How do you grip a surface that is both charged and greasy? The site on this MutT/NUDIX family protein is largely helical, with a strand alongside, and it mixes lysines and glutamates with leucines. A binder has to cover hydrocarbon without cutting those charges off from water or a suitable partner.

The target sequence: MTSKNRAALIIIDDSKILLVHRFKNGEEYYVFPGGGIEEGESVEDAATREAKEETGLDVTISKKIWENKNNDRIEYYFLVDKFSGELATEIGGPEQKTQSADNVYRLEWVVIDKIKDLKLLPEEIKLKLLKNYQSGSLV

The starting binder, a nanobody: QVQLVESGGGLVQSGDSLRLSCTASGRTSNIALMGWYRQAPGKRRELVADIFSNGNAEYADSVKGRFTISRDNTKDTVYLQMNSLKPEDTAVYYCNAVTRGQIEFYWGKGTQVTVSS

Co-folded model of the target and the binder:
């Protein structure tokens, strides 16, 4: 059985993008909000569902902007046109207490110009985001 | 520092083909992504196509099926084959490169493509 394909979201407000800040097994990194596509679910429906589940936001998808092949699965990236609602409560604080749950994350609005300095995965999508934002073509 | 030099632009008629080239020079070993943007008068700059060093390519919807991007890593050169050109393709075409590691953006000076009806 292959891994589930994944739907992920590009949610931008002004100059900031919504990311998931992770601390997992002593490693700090960022990923795009998203999750597995369920059996019988369209990729667009998965993106909308995952936005609500992961972030609390109701989103309107503009388009599928990027794909990334990750081993035996495909990751689909959706540019969000509009969103509403309140962000979900952070599930874990990296309070940096070192106590550091083995697997914690929180939602963050991150200034896009600062992403260069962050470990944002997957790298290919990070590069596409930065290039298209810098060129003015992302909107 | 990377320098990008485009060539191949010109004036053609609707239905014609053109091939653009862009060669990178300088410190090219870390170039991860190369591509083409275009800007028509009064329009926003838009991505046309890009390609990673492993050959993975993506295209704007408006050019799919007509344009093909390719990359020769031994020459640090990216090509844009533009077939079935339309007046709407008229624009300045800019080569772009993005490095990995220390992420930097490089732009060519652009080459004019004009498609007459």
């Amino acid at each position: 059985m292959t891994s589930k394909n994944r739907a992920a979201l590009i949610i931008i407000d002004d100059s900031k993008i919504l990311l998931v800040h992770r601390f997992k097994n002593g490693e700090e990194y960022y990923v795009f909000p998203g999750g597995g596509i369920e059996e019988g679910e369209s990729v667009e429906d998965a993106a909308t569902r995952e936005a609500k589940e992961e972030t609390g936001l109701d989103v309107t998808i503009s388009k599928k902007i990027w794909e990334n092949k990750n081993n035996d699965r495909i990751e689909y990236y959706f540019l969000v046109d509009k969103f509403s609602g309140e962000l979900a409560t952070e599930i874990g604080g990296p309070e940096q207490k070192t106590q550091s749950a083995d697997n914690v994350y929180r939602l963050e609005w991150v200034v896009i110009d600062k992403i260069k300095d962050l470990k944002l995965l997957p790298e290919e999508i990070k590069l596409k985001l930065l290039k298209n934002y810098q060129s003015g073509s992302l909107v | 520092q990377v320098q990008l030099v485009e060539s191949g632009g010109g004036l053609v008629q609707s239905g014609d083909s053109l091939r653009l080239s862009c060669t990178a020079s300088g410190r090219t070993s870390n170039i991860a992504l190369m591509g083409w943007y275009r800007q028509a008068p009064g329009k926003r700059r838009e991505l046309v196509a890009d390609i990673f060093s492993n050959g993975n390519a993506e295209y704007a919807d408006s050019v799919k099926g007509r344009f093909t991007i390719s990359r020769d890593n031994t020459k640090d050169t990216v090509y844009l084959q533009m077939n079935s050109l339309k007046p709407e393709d008229t624009a300045v075409y800019y080569c772009n490169a993005v490095t990995r590691g220390q992420i930097e953006f490089y732009w060519g000076k652009g080459t004019q493509v004009t498609v007459s009806s």

Residues are numbered sequentially along each chain, not by an antibody scheme. All structures and binding outcomes here are computed, with no measured affinities behind them.

In the starting model, the binder's Asp50, Glu58 and Arg100 form salt bridges, while Leu33, Phe52 and much of CDR3 lie against the helical face. Each variant mutates the current lead, the best design so far, and is compared with it.

Does binding survive Met34→Phe and Glu58→Lys intact? No, it is predicted to weaken sharply, and the complex can't be modelled reliably. Met34 in CDR1 only grazes the target's Lys131, but Glu58 in CDR2 forms a salt bridge with the target's Lys128. Turning that attraction into repulsion is a plausible cause, though the bulkier Phe34 may contribute.

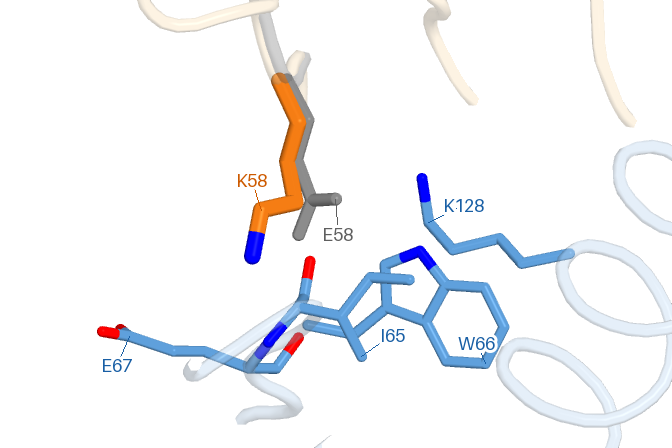
Glu58→Lys, laid onto the earlier pose near the target's Trp66, Glu67 and Lys128, with the old side chain gray, the new one orange and target residues blue. Dashes in these pictures mark polar contacts in a single prediction; some don't hold up in repeat predictions, and the text doesn't count them.

How do Gly101→Ser and Ile103→Val rate as modifications? Very harmful, the prediction says, with no trustworthy pose. In CDR3, Gly101 brushes the target's Glu123, and Ile103 nestles against its Lys116, Leu127 and Leu130. Valine may underfill that greasy patch, or serine may restrict the loop.

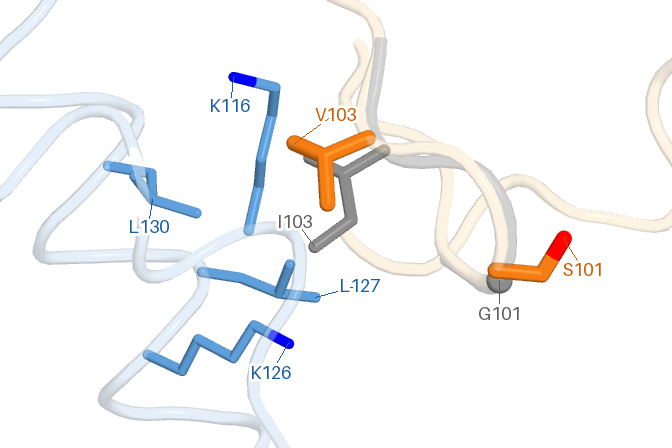
Ile103→Val and Gly101→Ser, with the target's Lys116, Leu127 and Leu130.

Is Asn96→Arg with Phe105→Tyr an upgrade? No, a steep predicted downgrade that leaves the placement uncertain. Both original CDR3 residues touch the target's Lys131, and Phe105 also meets its Leu130 and Gln134. Arginine would bring positive charge to a lysine, and tyrosine adds a hydroxyl to a nonpolar contact.

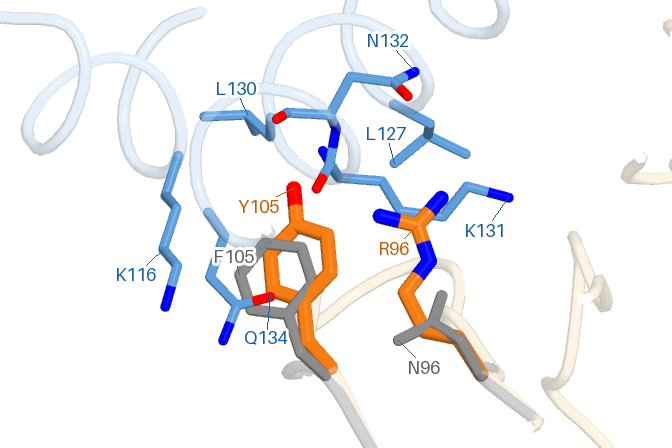
Asn96→Arg and Phe105→Tyr, laid onto the earlier pose near the target's Leu130, Lys131 and Gln134.

True or false: would Asn96→Asp favor binding? True, by prediction, and this variant becomes the current lead. Aspartate has nearly asparagine's shape, so it still rests against the target's Lys131, and its charge adds a salt bridge. That seems to outweigh two lost framework contacts: Tyr37 with the target's Ser137, and a hydrogen bond from Trp107 to the target's Gln134.

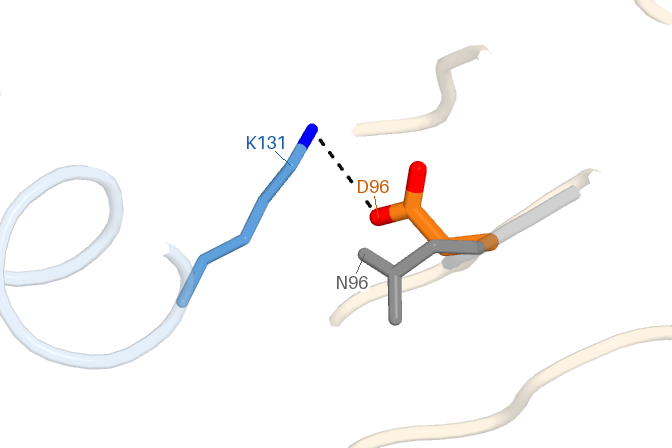
Asn96→Asp beside the target's Lys131.

Say we introduce Leu33→Asn and Ile103→Met: gain, loss or no real change? A large predicted loss, without a dependable model. Leu33 in CDR1 leans on the target's Lys131, while Ile103 contacts the target's Lys116, Lys126, Leu127 and Leu130. Asparagine gives up hydrophobic surface and methionine trades a branched shape for a floppy one, so either could loosen the fit.

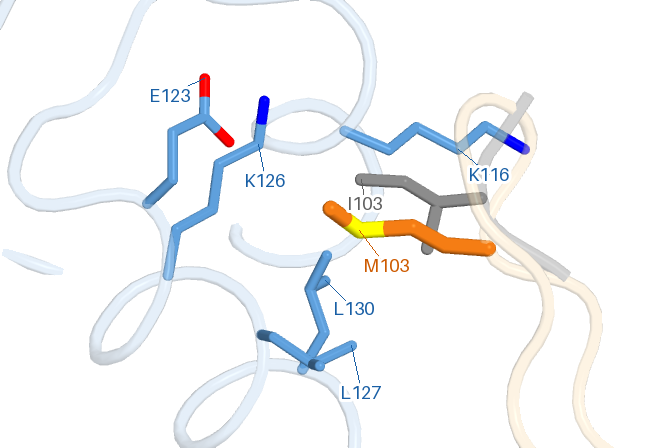
Ile103→Met among the target's Lys116, Lys126, Leu127 and Leu130.

Does binding come through Asp96→Gln intact? No, predicted binding falls steeply and the pose becomes unreliable. Glutamine cannot keep the salt bridge to the target's Lys131. Since neutral asparagine supported a pose here, the extra length probably matters as well as the missing charge.

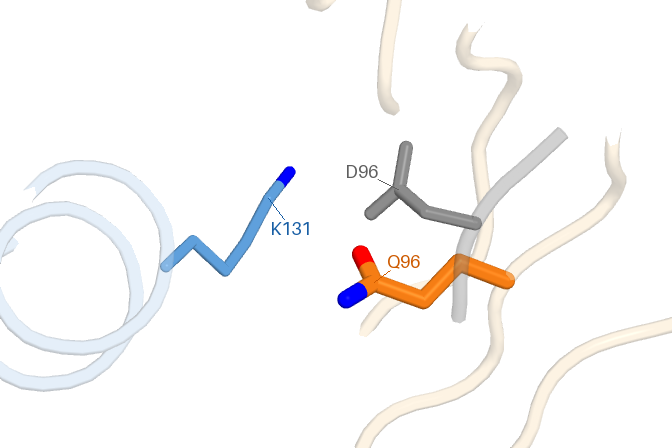
Asp96→Gln next to the target's Lys131.

How should we rate Asp50→Gln with Phe52→Tyr? Most likely very harmful to binding, and no clear arrangement emerges. In CDR2, Asp50 pairs with both Lys128 and Lys131 of the target, and Phe52 lies against the target's Glu124 and Lys128. Losing two salt bridges is the natural suspect, but tyrosine's part isn't tested separately.

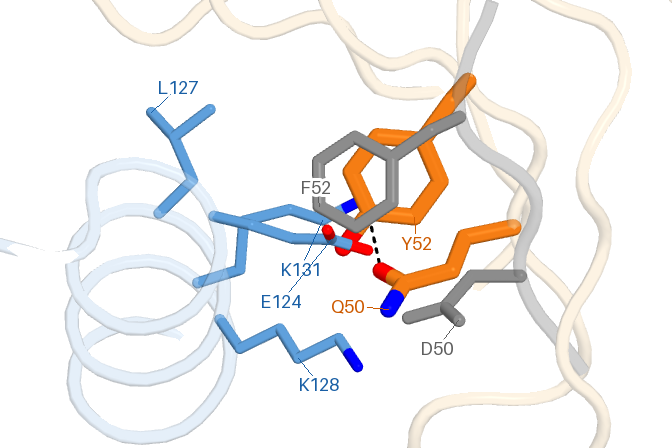
Asp50→Gln and Phe52→Tyr, with the target's Glu124, Lys128 and Lys131.

Do Phe52→Ala and Glu58→Asp make an upgrade? No, more of a predicted sidegrade, so neither is kept. Ala52 still touches the target's Glu124 but no longer its Lys128. Asp58 retains the salt bridge to that lysine and adds contact with the target's Trp66 and a hydrogen bond to its Glu67 backbone. Gains and losses may cancel.

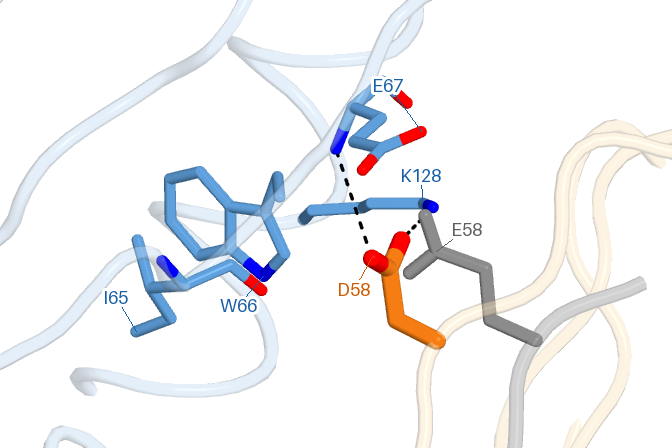
Glu58→Asp near the target's Trp66, Glu67 and Lys128.

True or false: would Met34→Leu with Phe105→Tyr favor binding? False; it is predicted to disfavor it strongly. Neither residue at binder position 34 makes a lasting target contact. Tyr105 keeps the target's Leu130 and Gln134 but loses Lys131. That may be costly, though position 34 normally points into a nanobody's core and could disturb it from within.

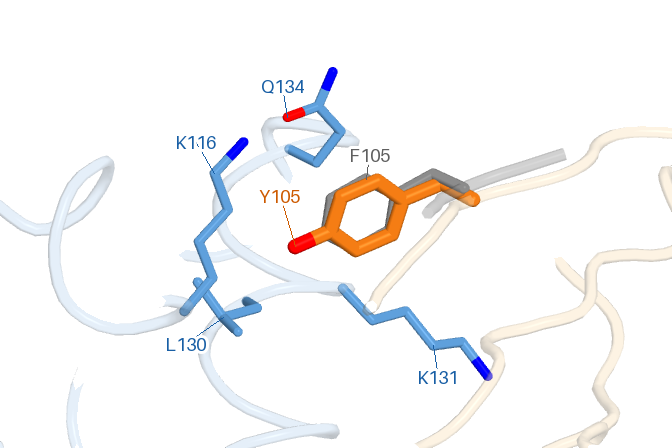
Phe105→Tyr beside the target's Leu130, Lys131 and Gln134.

Suppose we make Arg100→Gln and Phe105→Gly: gain, loss or no real change? A heavy loss in predicted binding, with no settled pose. The pair removes the charge that Arg100 offers the target's Glu123 and the whole ring covering its Leu130, Lys131 and Gln134. Either could explain the result.

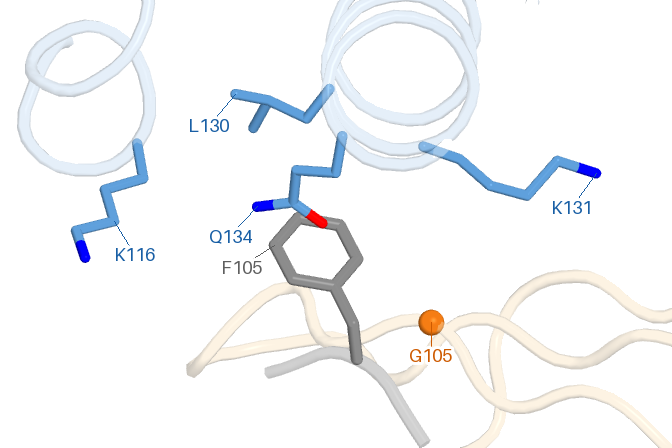
Phe105→Gly, with the target's Leu130, Lys131 and Gln134.

Can binding survive Glu58→Pro, Asp96→Phe and Phe105→Arg? No, it is expected to weaken drastically, and the model is unreliable. Salt bridges to the target's Lys128 and Lys131 both lose their acid, and a positive charge replaces the ring beside Lys131. Blame can't be divided among the three.

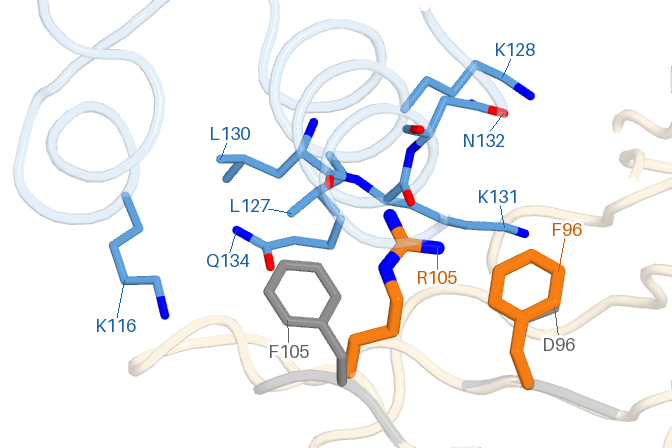
Asp96→Phe and Phe105→Arg, laid onto the earlier pose near the target's Leu130, Lys131 and Gln134.

Where does Asn30→Asp rate as a modification? Neutral for binding, most likely, and it isn't carried forward. Neither side chain at this CDR1 position holds a target contact, so the added charge has no partner. The binder's Tyr37 gains a hydrogen bond to the target's Ser135, with no evident benefit.

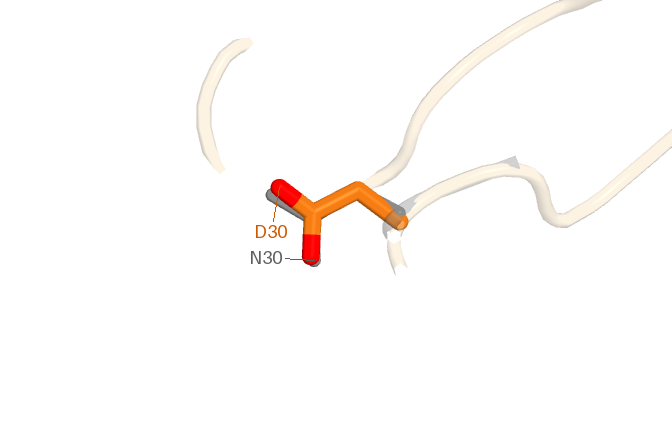
Asn30→Asp, with no target residue near enough to draw.

Is Ala32→Leu plus Leu33→Glu an upgrade? No, a major predicted downgrade, with no convincing pose. Ala32 only skims the target's Leu127, and leucine might crowd it. Glutamate might seem to suit the target's Lys131, but Leu33 probably uses that lysine's hydrocarbon stem, where a charge would sit poorly.

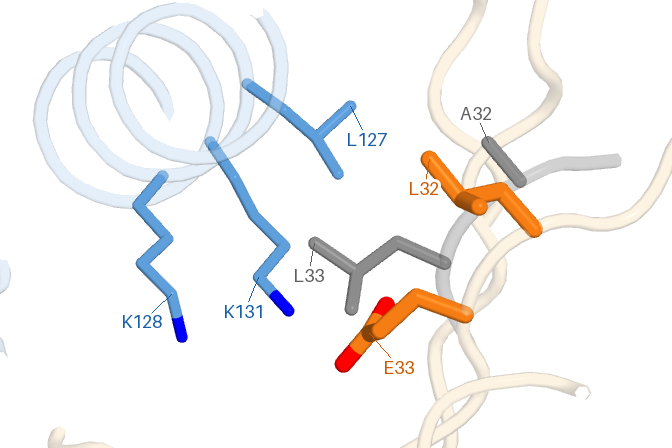
Ala32→Leu and Leu33→Glu near the target's Leu127, Lys128 and Lys131.

True or false: would Leu33→Val with Glu58→Asp favor binding? True, in the prediction, and both enter the current lead. Val33 touches the target's Leu127 and Lys128 as well as Lys131. Asp58 keeps its salt bridge and again reaches the target's Trp66 and Glu67 backbone, despite lying near its like-charged Glu124. The shorter side chains may let the surfaces settle closer, though neither is tested alone.

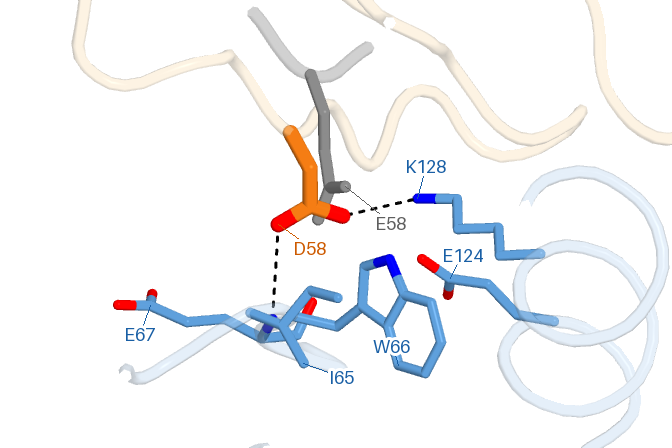
Glu58→Asp, with the target's Trp66, Glu67, Glu124 and Lys128.

Say we add Val33→Leu, Ala57→Thr and Glu104→Arg: gain, loss or no real change? A predicted loss. Leu33 touches the same three target residues as valine, Thr57 gives up a faint contact with the target's Lys128, and position 104 makes no stable contact either way. The binder's Asp50 stops nestling against the target's Lys128 and Lys131, and Tyr37 loses a hydrogen bond to the latter. The fit may be looser, but the contacts don't identify the cause.

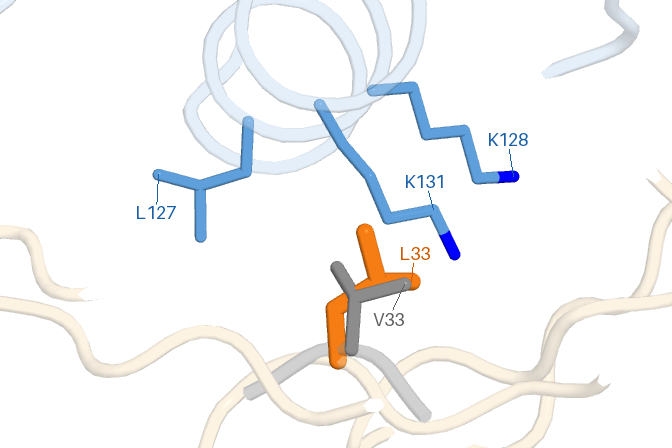
Val33→Leu against the target's Leu127, Lys128 and Lys131.

Is binding intact after Asn56→Asp and Phe105→Ser? No, it is predicted to be far weaker, with the placement in doubt. Asn56 in CDR2 hydrogen-bonds to the target's Glu124 and Lys69 backbone. Aspartate lacks the amide's donor group and would face another acid, while serine strips away the ring at position 105.

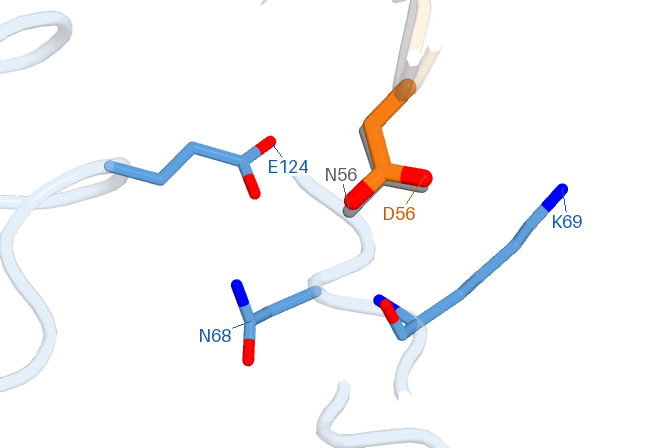
Asn56→Asp, laid onto the earlier pose near the target's Asn68, Lys69 and Glu124.

How do Phe52→Ala, Ser53→Asp and Asn54→Ser rate together? Beneficial to binding, most likely, and all three are kept. Ala52 preserves contact with the target's Glu124, and Ser54 hydrogen-bonds to it where asparagine made only glancing contact. The binder's Asn56 also gains a hydrogen bond to the target's Asn68. These bonds may offset Asp53, which puts a like charge near Glu124 where serine had no regular contact.

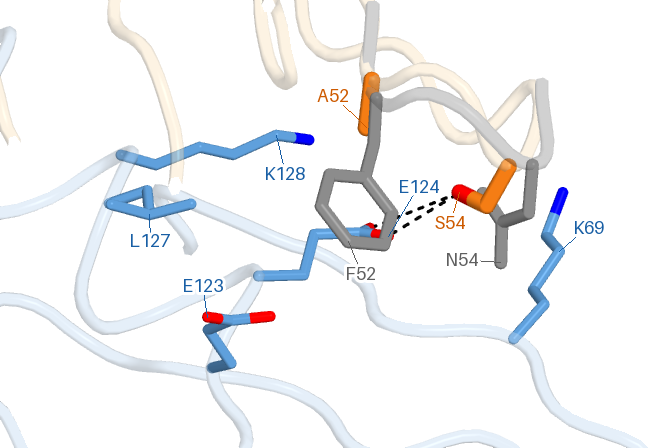
Phe52→Ala and Asn54→Ser near the target's Lys69, Glu124 and Lys128.

That variant is the best overall, with a confidently modelled interface and predicted binding far better than the start. It carries Leu33→Val, Phe52→Ala, Ser53→Asp, Asn54→Ser, Glu58→Asp and Asn96→Asp.

Its sequence: QVQLVESGGGLVQSGDSLRLSCTASGRTSNIAVMGWYRQAPGKRRELVADIADSGNADYADSVKGRFTISRDNTKDTVYLQMNSLKPEDTAVYYCDAVTRGQIEFYWGKGTQVTVSS

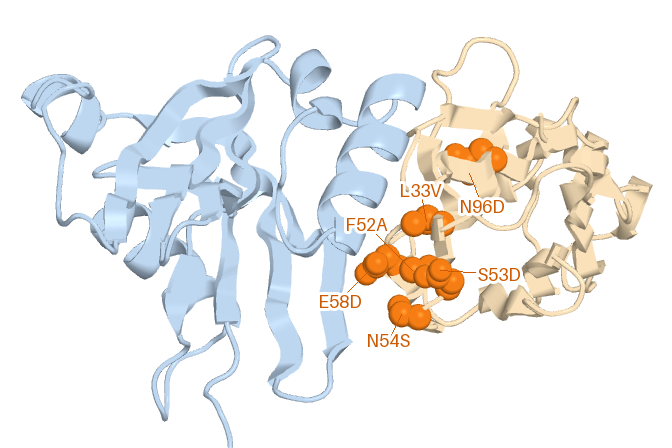
The final complex, with the target pale blue, the binder pale orange and side chains that differ from the start as orange spheres.

So what does this target want? The predictions favor short acids at binder positions 50, 58 and 96, facing the target's Lys128 and Lys131. Asp96 has the cleanest evidence, since it was tested alone. They also favor nonpolar cover for the target's leucines and lysine stems, supplied by the binder's Val33, Val98, Ile103 and Phe105. Around that center, the best model sets Ala52 and the hydrogen-bond donors Ser54 and Asn56 against the target's Glu124, pairs Arg100 with its Glu123, and rests Tyr37 and Trp107 on the end of its helix.

The predictions argue against positive charge facing the two lysines, longer side chains at binder position 96, polar residues at 33, and replacing Ile103 or Phe105. Most of those warnings come from combined mutations, so they are less certain for any single position.